Engineer: A phenylalanine sits beside a second one on a loop of our target, a DUF2505 domain-containing protein from Nocardia. Our 70-residue minibinder lays two helices across that site.

The target is MARRLDYSARYPLRTTAEVYAAMTNREHWDARIEELRKHSPNDIIGLDAGDDGITVELRHVLPRDTLPDMAQMVVHKDMVITRRETYGPFGPEVTGEYSAEIPGSPGTLGGTMRLFPTDTGCTLRISSHAQVHVPFFGRRLEQLMLVNLVDLFRIEAEVTKNWLDQRHPVG

The starting binder is MKKEKKKKMLKILIEMFEEYLEKKEKQLEKLRKKRRGGDVKSFIKWMALFMSLFVGVLAFDKLLKKILNQ

Backbone model:
């Protein structure tokens, strides 16, 4: 079975409509990747939002010449990570999924998302799964990836929260 | 002969990657503790280390396959 880990991004005093609207907004996604762009190519490849839902595709490039010499002996192209997120149509609860891919990598990383209201605001719950198909280290790598992915999600939730606060101050 | 050399190469690769992972685990945990303070500079360092983990895994997989196909 794939190793799994859950994270809940809480948005106090925000509605699911406000969070969903942020996911349709290119400026919100620009805010998500703003700091990363300072260090390597990061792009919004696509953002499509409509009555059927939201699809966003992000691309992160780690140039080959920034790798240690030993890694360059076996990595012959720039490393490209493609992250895709989809959200269904807006409703009482919104479902979604994400994936992160590196071509040729020996594994999978992705998950499902639920956006739902709570008594004090709303929550985006992310249920992640990882499989790494390498001998001896697969389970250890799965755990290492998932634990650190939760940290990424926490930081991204803070960006979304701050973006919303700037546009729609509470109080 | 080839079998003996192949086994030695595999052992070296596994030991090198074990040390690599131990180093990365320690580095990521240290930055994880710092980032709980909301420091943007620590986030950038964490992202670079997280990305380098994927590089290491890809390199290990390629080297392993190269050894096994000899």
């Amino acid at each position: 079975m794939a190793r799994r880990l859950d994270y809940s991004a809480r948005y106090p005093l925000r509605t699911t409509a406000e969070v969903y609207a942020a996911m349709t907004n290119r400026e919100h996604w620009d805010a998500r990747i703003e700091e990363l762009r300072k260090h390597s190519p990061n792009d919004i490849i696509g953002l499509d939002a409509g009555d059927d839902g939201i699809t966003v595709e992000l691309r992160h490039v780690l140039p080959r010449d920034t790798l240690p010499d030993m890694a360059q002996m076996v990595v012959h192209k720039d490393m490209v990570i493609t992250r895709r997120e989809t959200y269904g149509p807006f409703g009482p609860e919104v479902t979604g999924e994400y994936s992160a891919e590196i071509p040729g990598s020996p594994g999978t990383l992705g998950g499902t998302m639920r956006l739902f209201p709570t008594d004090t605001g709303c929550t985006l719950r992310i249920s992640s799964h990882a499989q790494v198909h390498v001998p001896f280290f697969g389970r250890r790598l799965e755990q290492l990836m998932l634990v650190n992915l939760v940290d990424l999600f926490r930081i991204e939730a803070e960006v979304t929260k701050n973006w919303l606060d700037q546009r729609h101050p509470v109080g | 002969m080839k079998k003996e050399k192949k086994k030695k190469m595999l052992k070296i690769l596994i030991e090198m990657f074990e040390e690599y992972l131990e180093k990365k685990e320690k580095q990521l945990e240290k930055l994880r503790k710092k980032r709980r303070g909301g420091d943007v500079k620590s986030f950038i360092k964490w992202m670079a280390l997280f990305m380098s983990l994927f590089v290491g895994v890809l390199a290990f997989d390629k080297l392993l396959k190269k050894i096994l196909n000899q």

Analyst: Every structure and effect on binding here comes from computation, not experiment. All replacements are in the binder.

Engineer: Do p.Leu21Glu, p.Leu53Trp, p.Phe60Asn and p.Leu64Glu together compromise recognition?

Analyst: Yes, severely, by prediction, and no reliable pose remains. Leu21 in helix 1 and Leu53, Phe60 and Leu64 in helix 2 originally meet target residues including Phe137, Leu144 and Pro135. Polar groups probably suit that greasy surface poorly, but no replacement can be blamed individually.

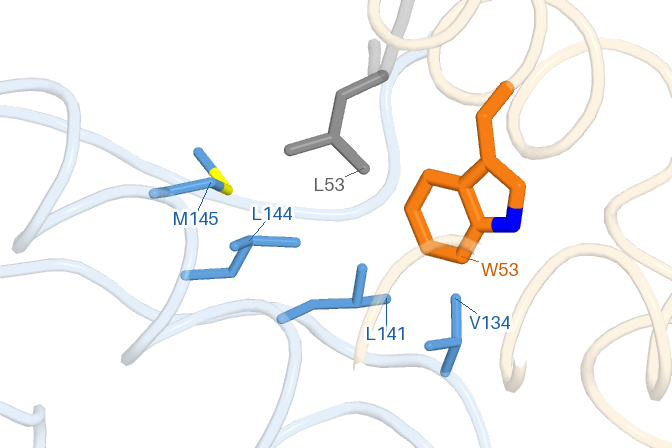
p.Leu53Trp, overlaid on the earlier pose near target Leu141 and Leu144, with the old side chain gray, the new orange and target residues blue. In every panel, a dashed line is a polar contact in that particular model; the text counts only contacts that most of the models share.

Engineer: Is p.Leu53Lys alone a downgrade?

Analyst: Yes, a steep predicted downgrade, with no dependable pose. Leucine rests on target Leu144, where burying a charge is probably costly.

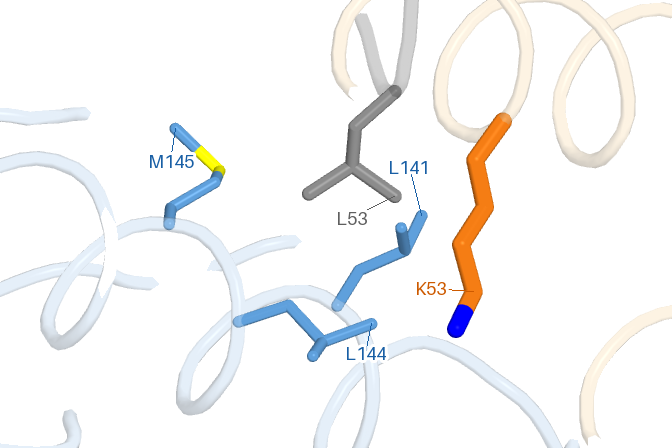
p.Leu53Lys near target Leu141, Leu144 and Met145.

Engineer: p.Glu18Asn: good idea or bad for binding?

Analyst: Bad; predicted binding drops. This helix 1 position still touches target Phe137, but its salt bridge to target Arg140 becomes a hydrogen bond, suggesting that the charge matters.

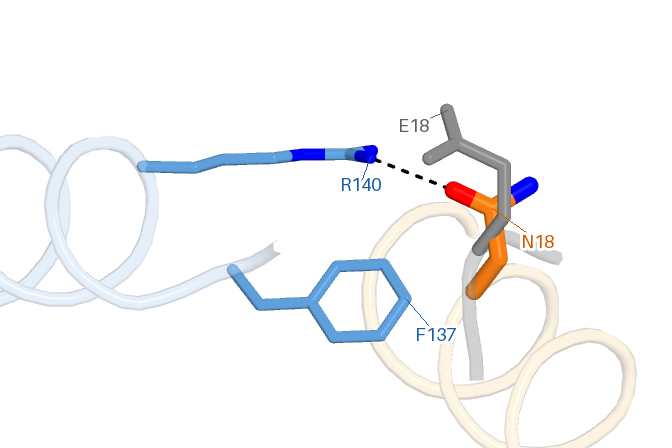
p.Glu18Asn with target Phe137 and Arg140.

Engineer: Does p.Arg32Tyr compromise recognition?

Analyst: Yes, predicted recognition collapses, leaving the pose uncertain. Arginine, late in helix 1, forms a salt bridge with target Asp151, which neutral tyrosine cannot reproduce.

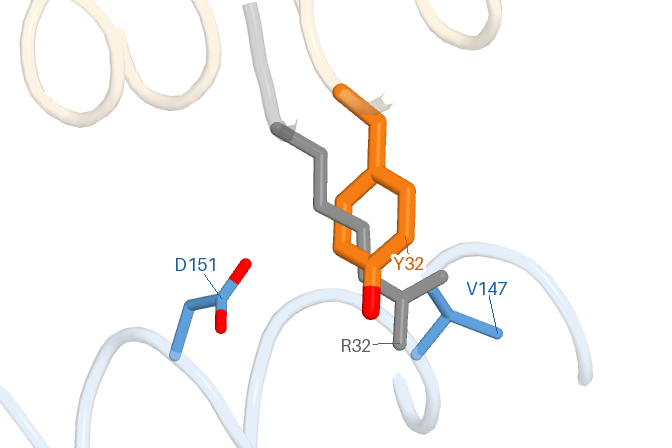
p.Arg32Tyr near target Val147 and Asp151.

Engineer: Should p.Ile14Asn be considered a downgrade?

Analyst: Yes, a large one in the model, with no convincing pose. Ile14 in helix 1 leans on target Phe136 and Phe137, and this design may depend on that nonpolar contact.

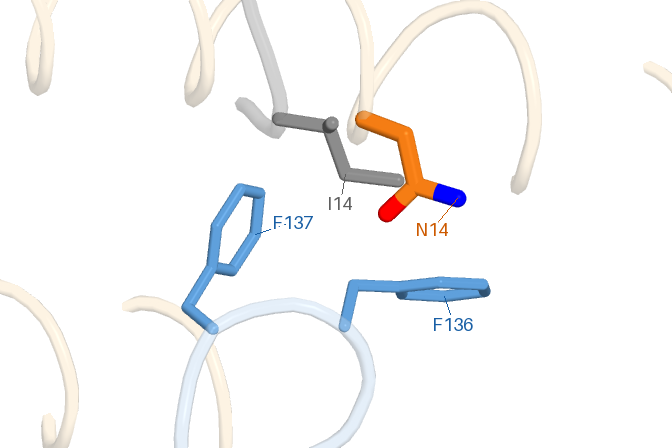
p.Ile14Asn near target Phe136 and Phe137.

Engineer: Are p.Glu18Trp, p.Leu28Phe, p.Phe50Val and p.Val57Ile a good combination?

Analyst: No, predicted binding plunges and the pose is unresolved. Tryptophan cannot keep the salt bridge to target Arg140. Originally, Leu28 in helix 1 grazes target Leu144 and Asn148; in helix 2, Phe50 meets target Asn148, and Val57 meets target Pro106 and Leu141. Lost charge or altered fit could be responsible.

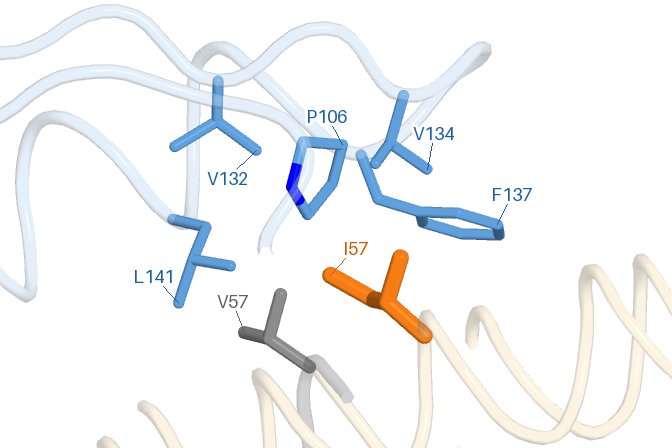
p.Val57Ile near target Pro106, Val132 and Leu141.

Engineer: Does p.Val40Arg compromise recognition?

Analyst: No, predicted recognition improves, making this the running best. Both side chains, early in helix 2, merely brush target Glu35, while binder Arg36 gains a salt bridge to target Asp151. The benefit may be indirect or electrostatic.

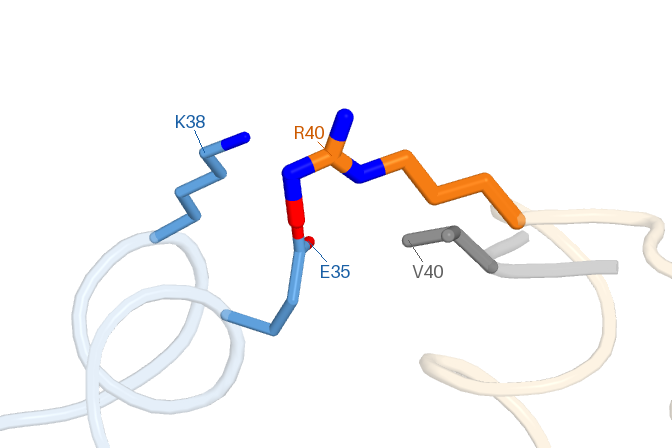
p.Val40Arg near target Glu35 and Lys38.

Engineer: Is p.Trp46Gly a downgrade from the running best?

Analyst: No, a lateral move by prediction, and it is not kept. Tryptophan in helix 2 hydrogen-bonds to target Asn148 and covers target Asp151, Leu152 and Ile155. Glycine holds none of these, and binder Arg36 loses both its salt bridge and its unfavorable proximity to target Arg154. The contacts don't readily explain such tolerance.

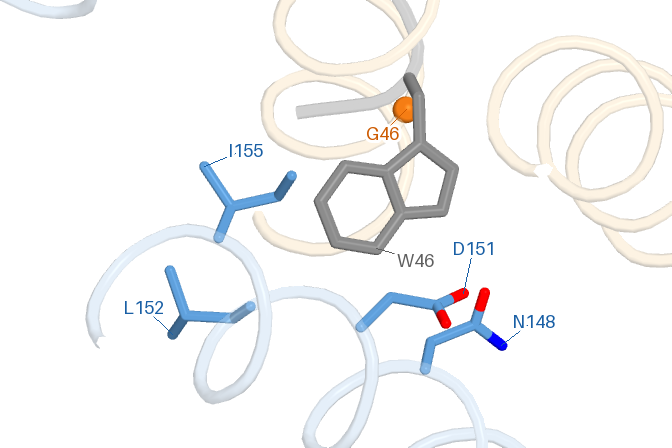
p.Trp46Gly near target Asn148, Asp151, Leu152 and Ile155.

Engineer: p.Phe60Tyr: good idea or bad?

Analyst: Good; predicted affinity rises, and it joins the running best. The ring stays against target Val134 and Phe137 and gains a hydrogen bond to the backbone of target Pro135. That bond plausibly explains the gain.

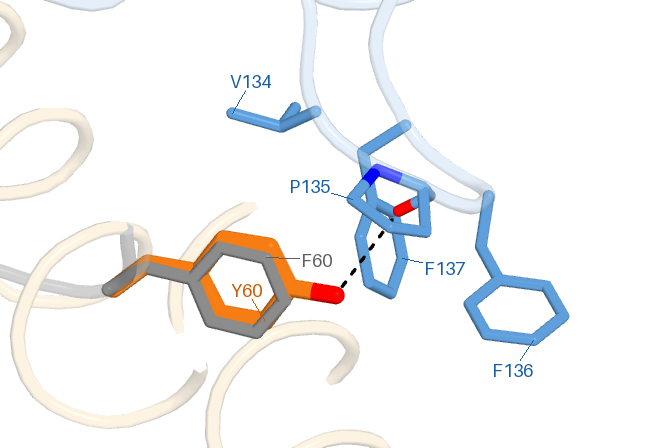
p.Phe60Tyr with target Val134, Pro135 and Phe137.

Engineer: Does p.Asp61Gly compromise recognition?

Analyst: Yes, badly, in the model. Aspartate in helix 2 lies against target Pro106. Glycine makes no lasting contact, and binder Leu53 loses touch with target Met145. Glycine may also loosen the helix.

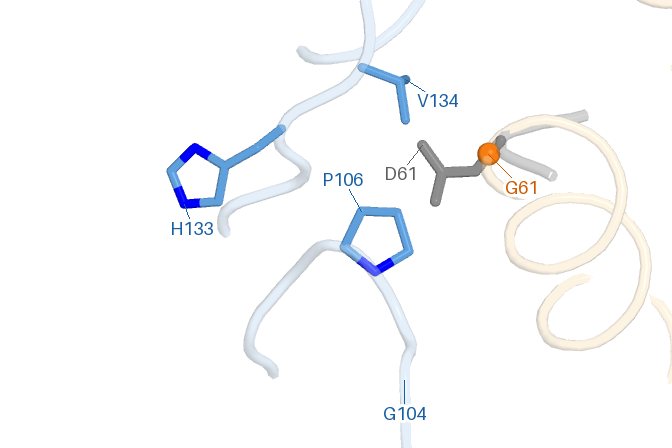
p.Asp61Gly near target Gly104 and Pro106.

Engineer: Would p.Ser52Asn count as a downgrade?

Analyst: No, it is computed as essentially level and is left out. Serine in helix 2 has no regular partner, whereas asparagine hydrogen-bonds to the backbone of target Thr66. That bond may only repay the cost of displacing water.

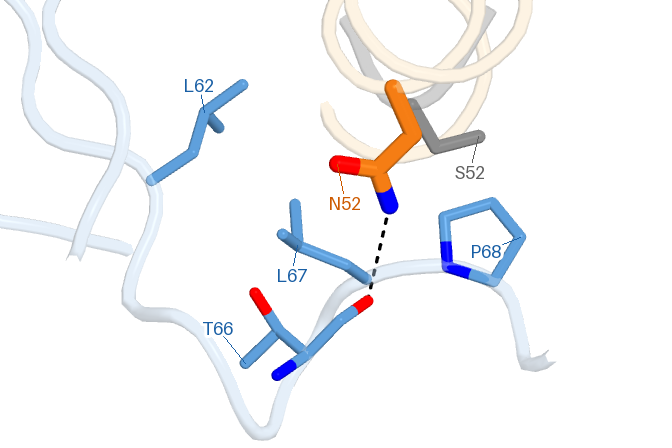
p.Ser52Asn near target Thr66 and Leu67.

Engineer: Is p.Met51Gln good or bad for binding?

Analyst: Good; modelled affinity climbs, so it carries forward. Like methionine, glutamine at this helix 2 position touches target His60 and Leu62, but it also hydrogen-bonds to that histidine and reaches target Ile81. A similar length with a polar tip seems to suit this mixed patch.

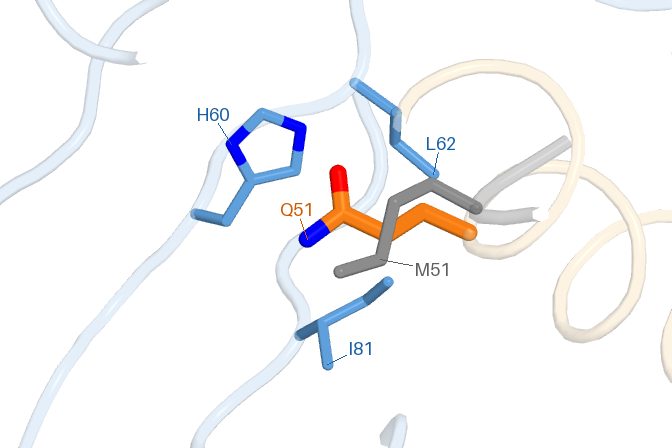
p.Met51Gln with target His60, Leu62 and Ile81.

Engineer: Does p.Leu28Thr compromise recognition?

Analyst: No, predicted recognition is about unchanged, and the running best stands. Threonine keeps target Leu144 and swaps packing against target Asn148 for a hydrogen bond. Binder Phe43 gains contacts while binder Arg36 loses its salt bridge, so the shifts may cancel.

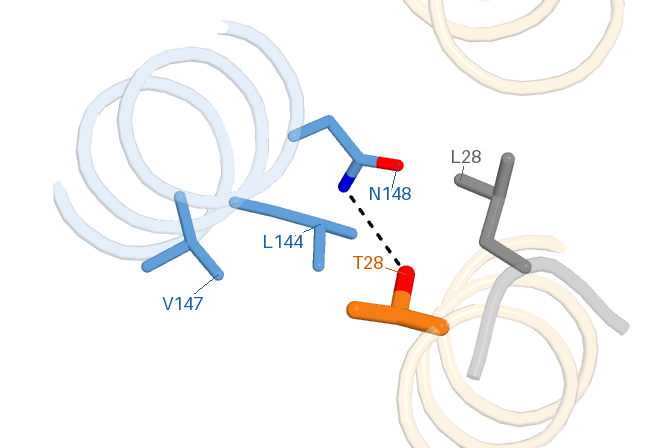
p.Leu28Thr with target Leu144 and Asn148.

Engineer: Is p.Leu28Thr with p.Ile44Phe, p.Phe54Leu and p.Leu58Phe a downgrade?

Analyst: No, a predicted upgrade, and all four enter the running best. Thr28 again bonds to target Asn148. In helix 2, Phe44 retains target His39 but gives up Glu35 and Leu36, and Leu54 keeps target Ile102 while trading Leu109 for Ile81. Where Leu58 only skimmed the target, Phe58 settles against its Val75, Met79, Ile102, Gly104 and Ser105. Moving the ring from 54 to 58 may fill that nonpolar region better, though the credit belongs to the set.

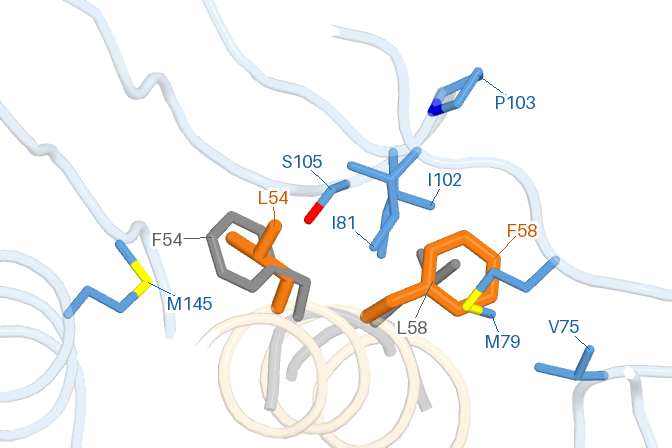
p.Leu58Phe and p.Phe54Leu near target Val75, Met79, Ile81 and Ile102.

Engineer: And p.Ile14Asn on this background: good or bad?

Analyst: Neither; predicted binding holds steady, and Ile14 stays. Asparagine keeps target Phe137 but loses Phe136, and binder Tyr60 loses its backbone hydrogen bond. Since this replacement is so damaging in the starting design, the intervening changes probably make the contact less critical.

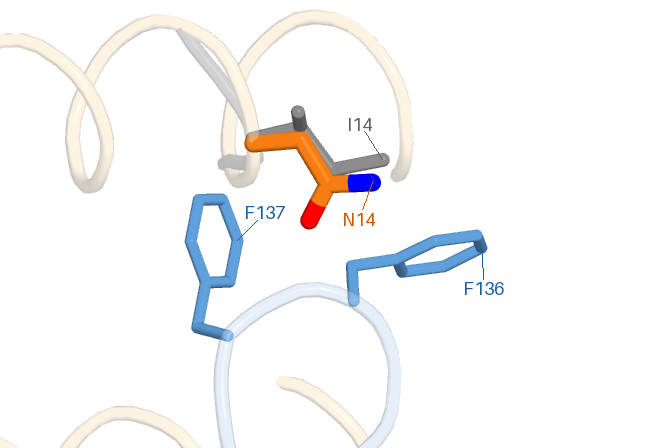
p.Ile14Asn with target Phe136 and Phe137.

Engineer: Does p.Phe17Met compromise recognition?

Analyst: No, computed recognition is much the same, and it is not adopted. Either side chain reaches from helix 1 to target Met70, Phe137 and Leu141, so nonpolar bulk apparently suffices without a ring.

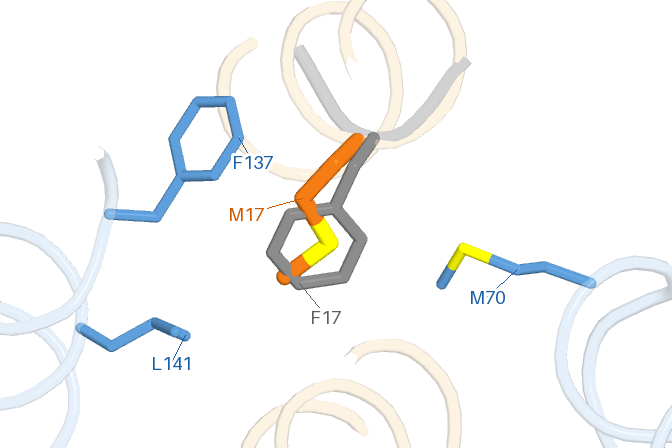
p.Phe17Met with target Met70, Phe137 and Leu141.

Engineer: Are p.Ile14Phe, p.Leu21His, p.Arg35Val and p.Phe43Met together a downgrade?

Analyst: Yes, a major predicted downgrade. Phe14 loses target Phe136 and hardly reaches Phe137, and His21 abandons target Phe137 and Leu141. In the binder's loop, Val35 forfeits arginine's salt bridge to target Asp151, while Met43 in helix 2 loses target Leu152. Binder Glu25 also drops its salt bridge to target Arg140. These losses may add up, but their shares are unknown.

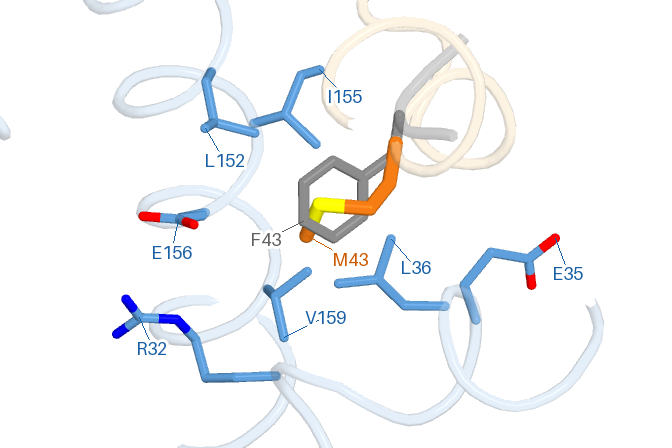
p.Phe43Met near target Leu36, Leu152, Ile155 and Glu156.

Engineer: p.Glu22Lys: good idea or bad?

Analyst: Neither; expected binding hardly moves, so Glu22 remains. Both side chains in helix 1 only graze target Arg140, probably too loosely for the charge reversal to matter.

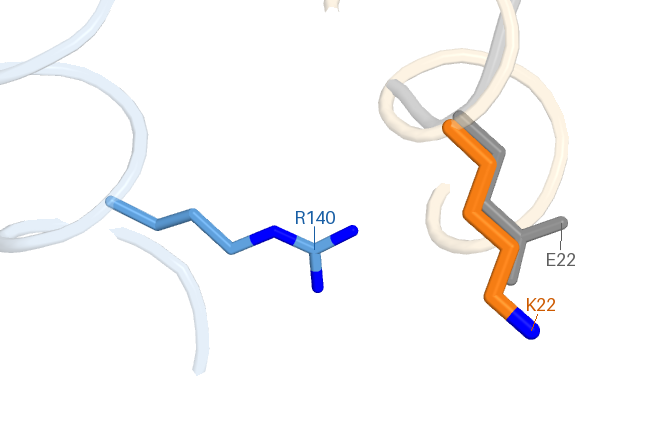
p.Glu22Lys near target Arg140.

Engineer: Which design is best overall?

Analyst: The one carrying p.Leu28Thr, p.Val40Arg, p.Ile44Phe, p.Met51Gln, p.Phe54Leu, p.Leu58Phe and p.Phe60Tyr. It is predicted to bind far better than the start, with a confidently modelled interface.

Its sequence is MKKEKKKKMLKILIEMFEEYLEKKEKQTEKLRKKRRGGDRKSFFKWMALFQSLLVGVFAYDKLLKKILNQ

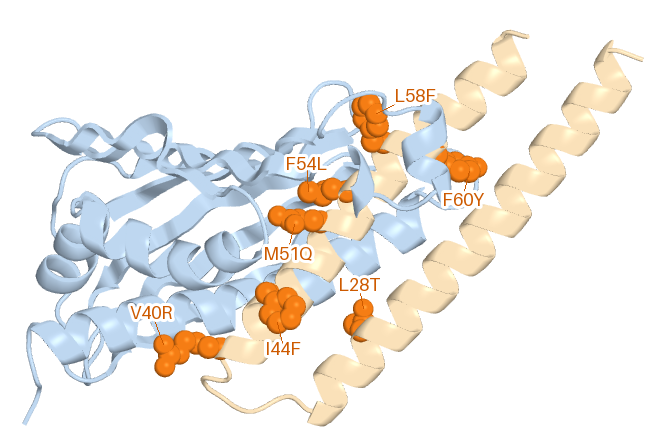
The final complex, target pale blue and binder pale orange, with side chains that differ from the start as orange spheres.

Engineer: So what does this target want?

Analyst: The predictions favor a broad nonpolar face, with binder positions 17, 21, 53 and 57 covering the target's Phe137, Leu141 and Leu144 patch. They favor Leu54 and Phe58 beside target Ile102, though only as part of a set with Thr28 and Phe44.

Around that core, they favor well-placed polar groups: binder Tyr60 toward the backbone of target Pro135, Gln51 toward target His60, and an acid at 18 toward target Arg140. They also favor Arg40 and keeping Arg32, although binder Arg35 supplies the final salt bridge to target Asp151.

They argue against lysine at binder position 53, glycine at 61 and tyrosine at 32. Positions 22, 46 and 52 tolerate the replacements tried, but position 14 shows that tolerance can depend on the rest of the binder.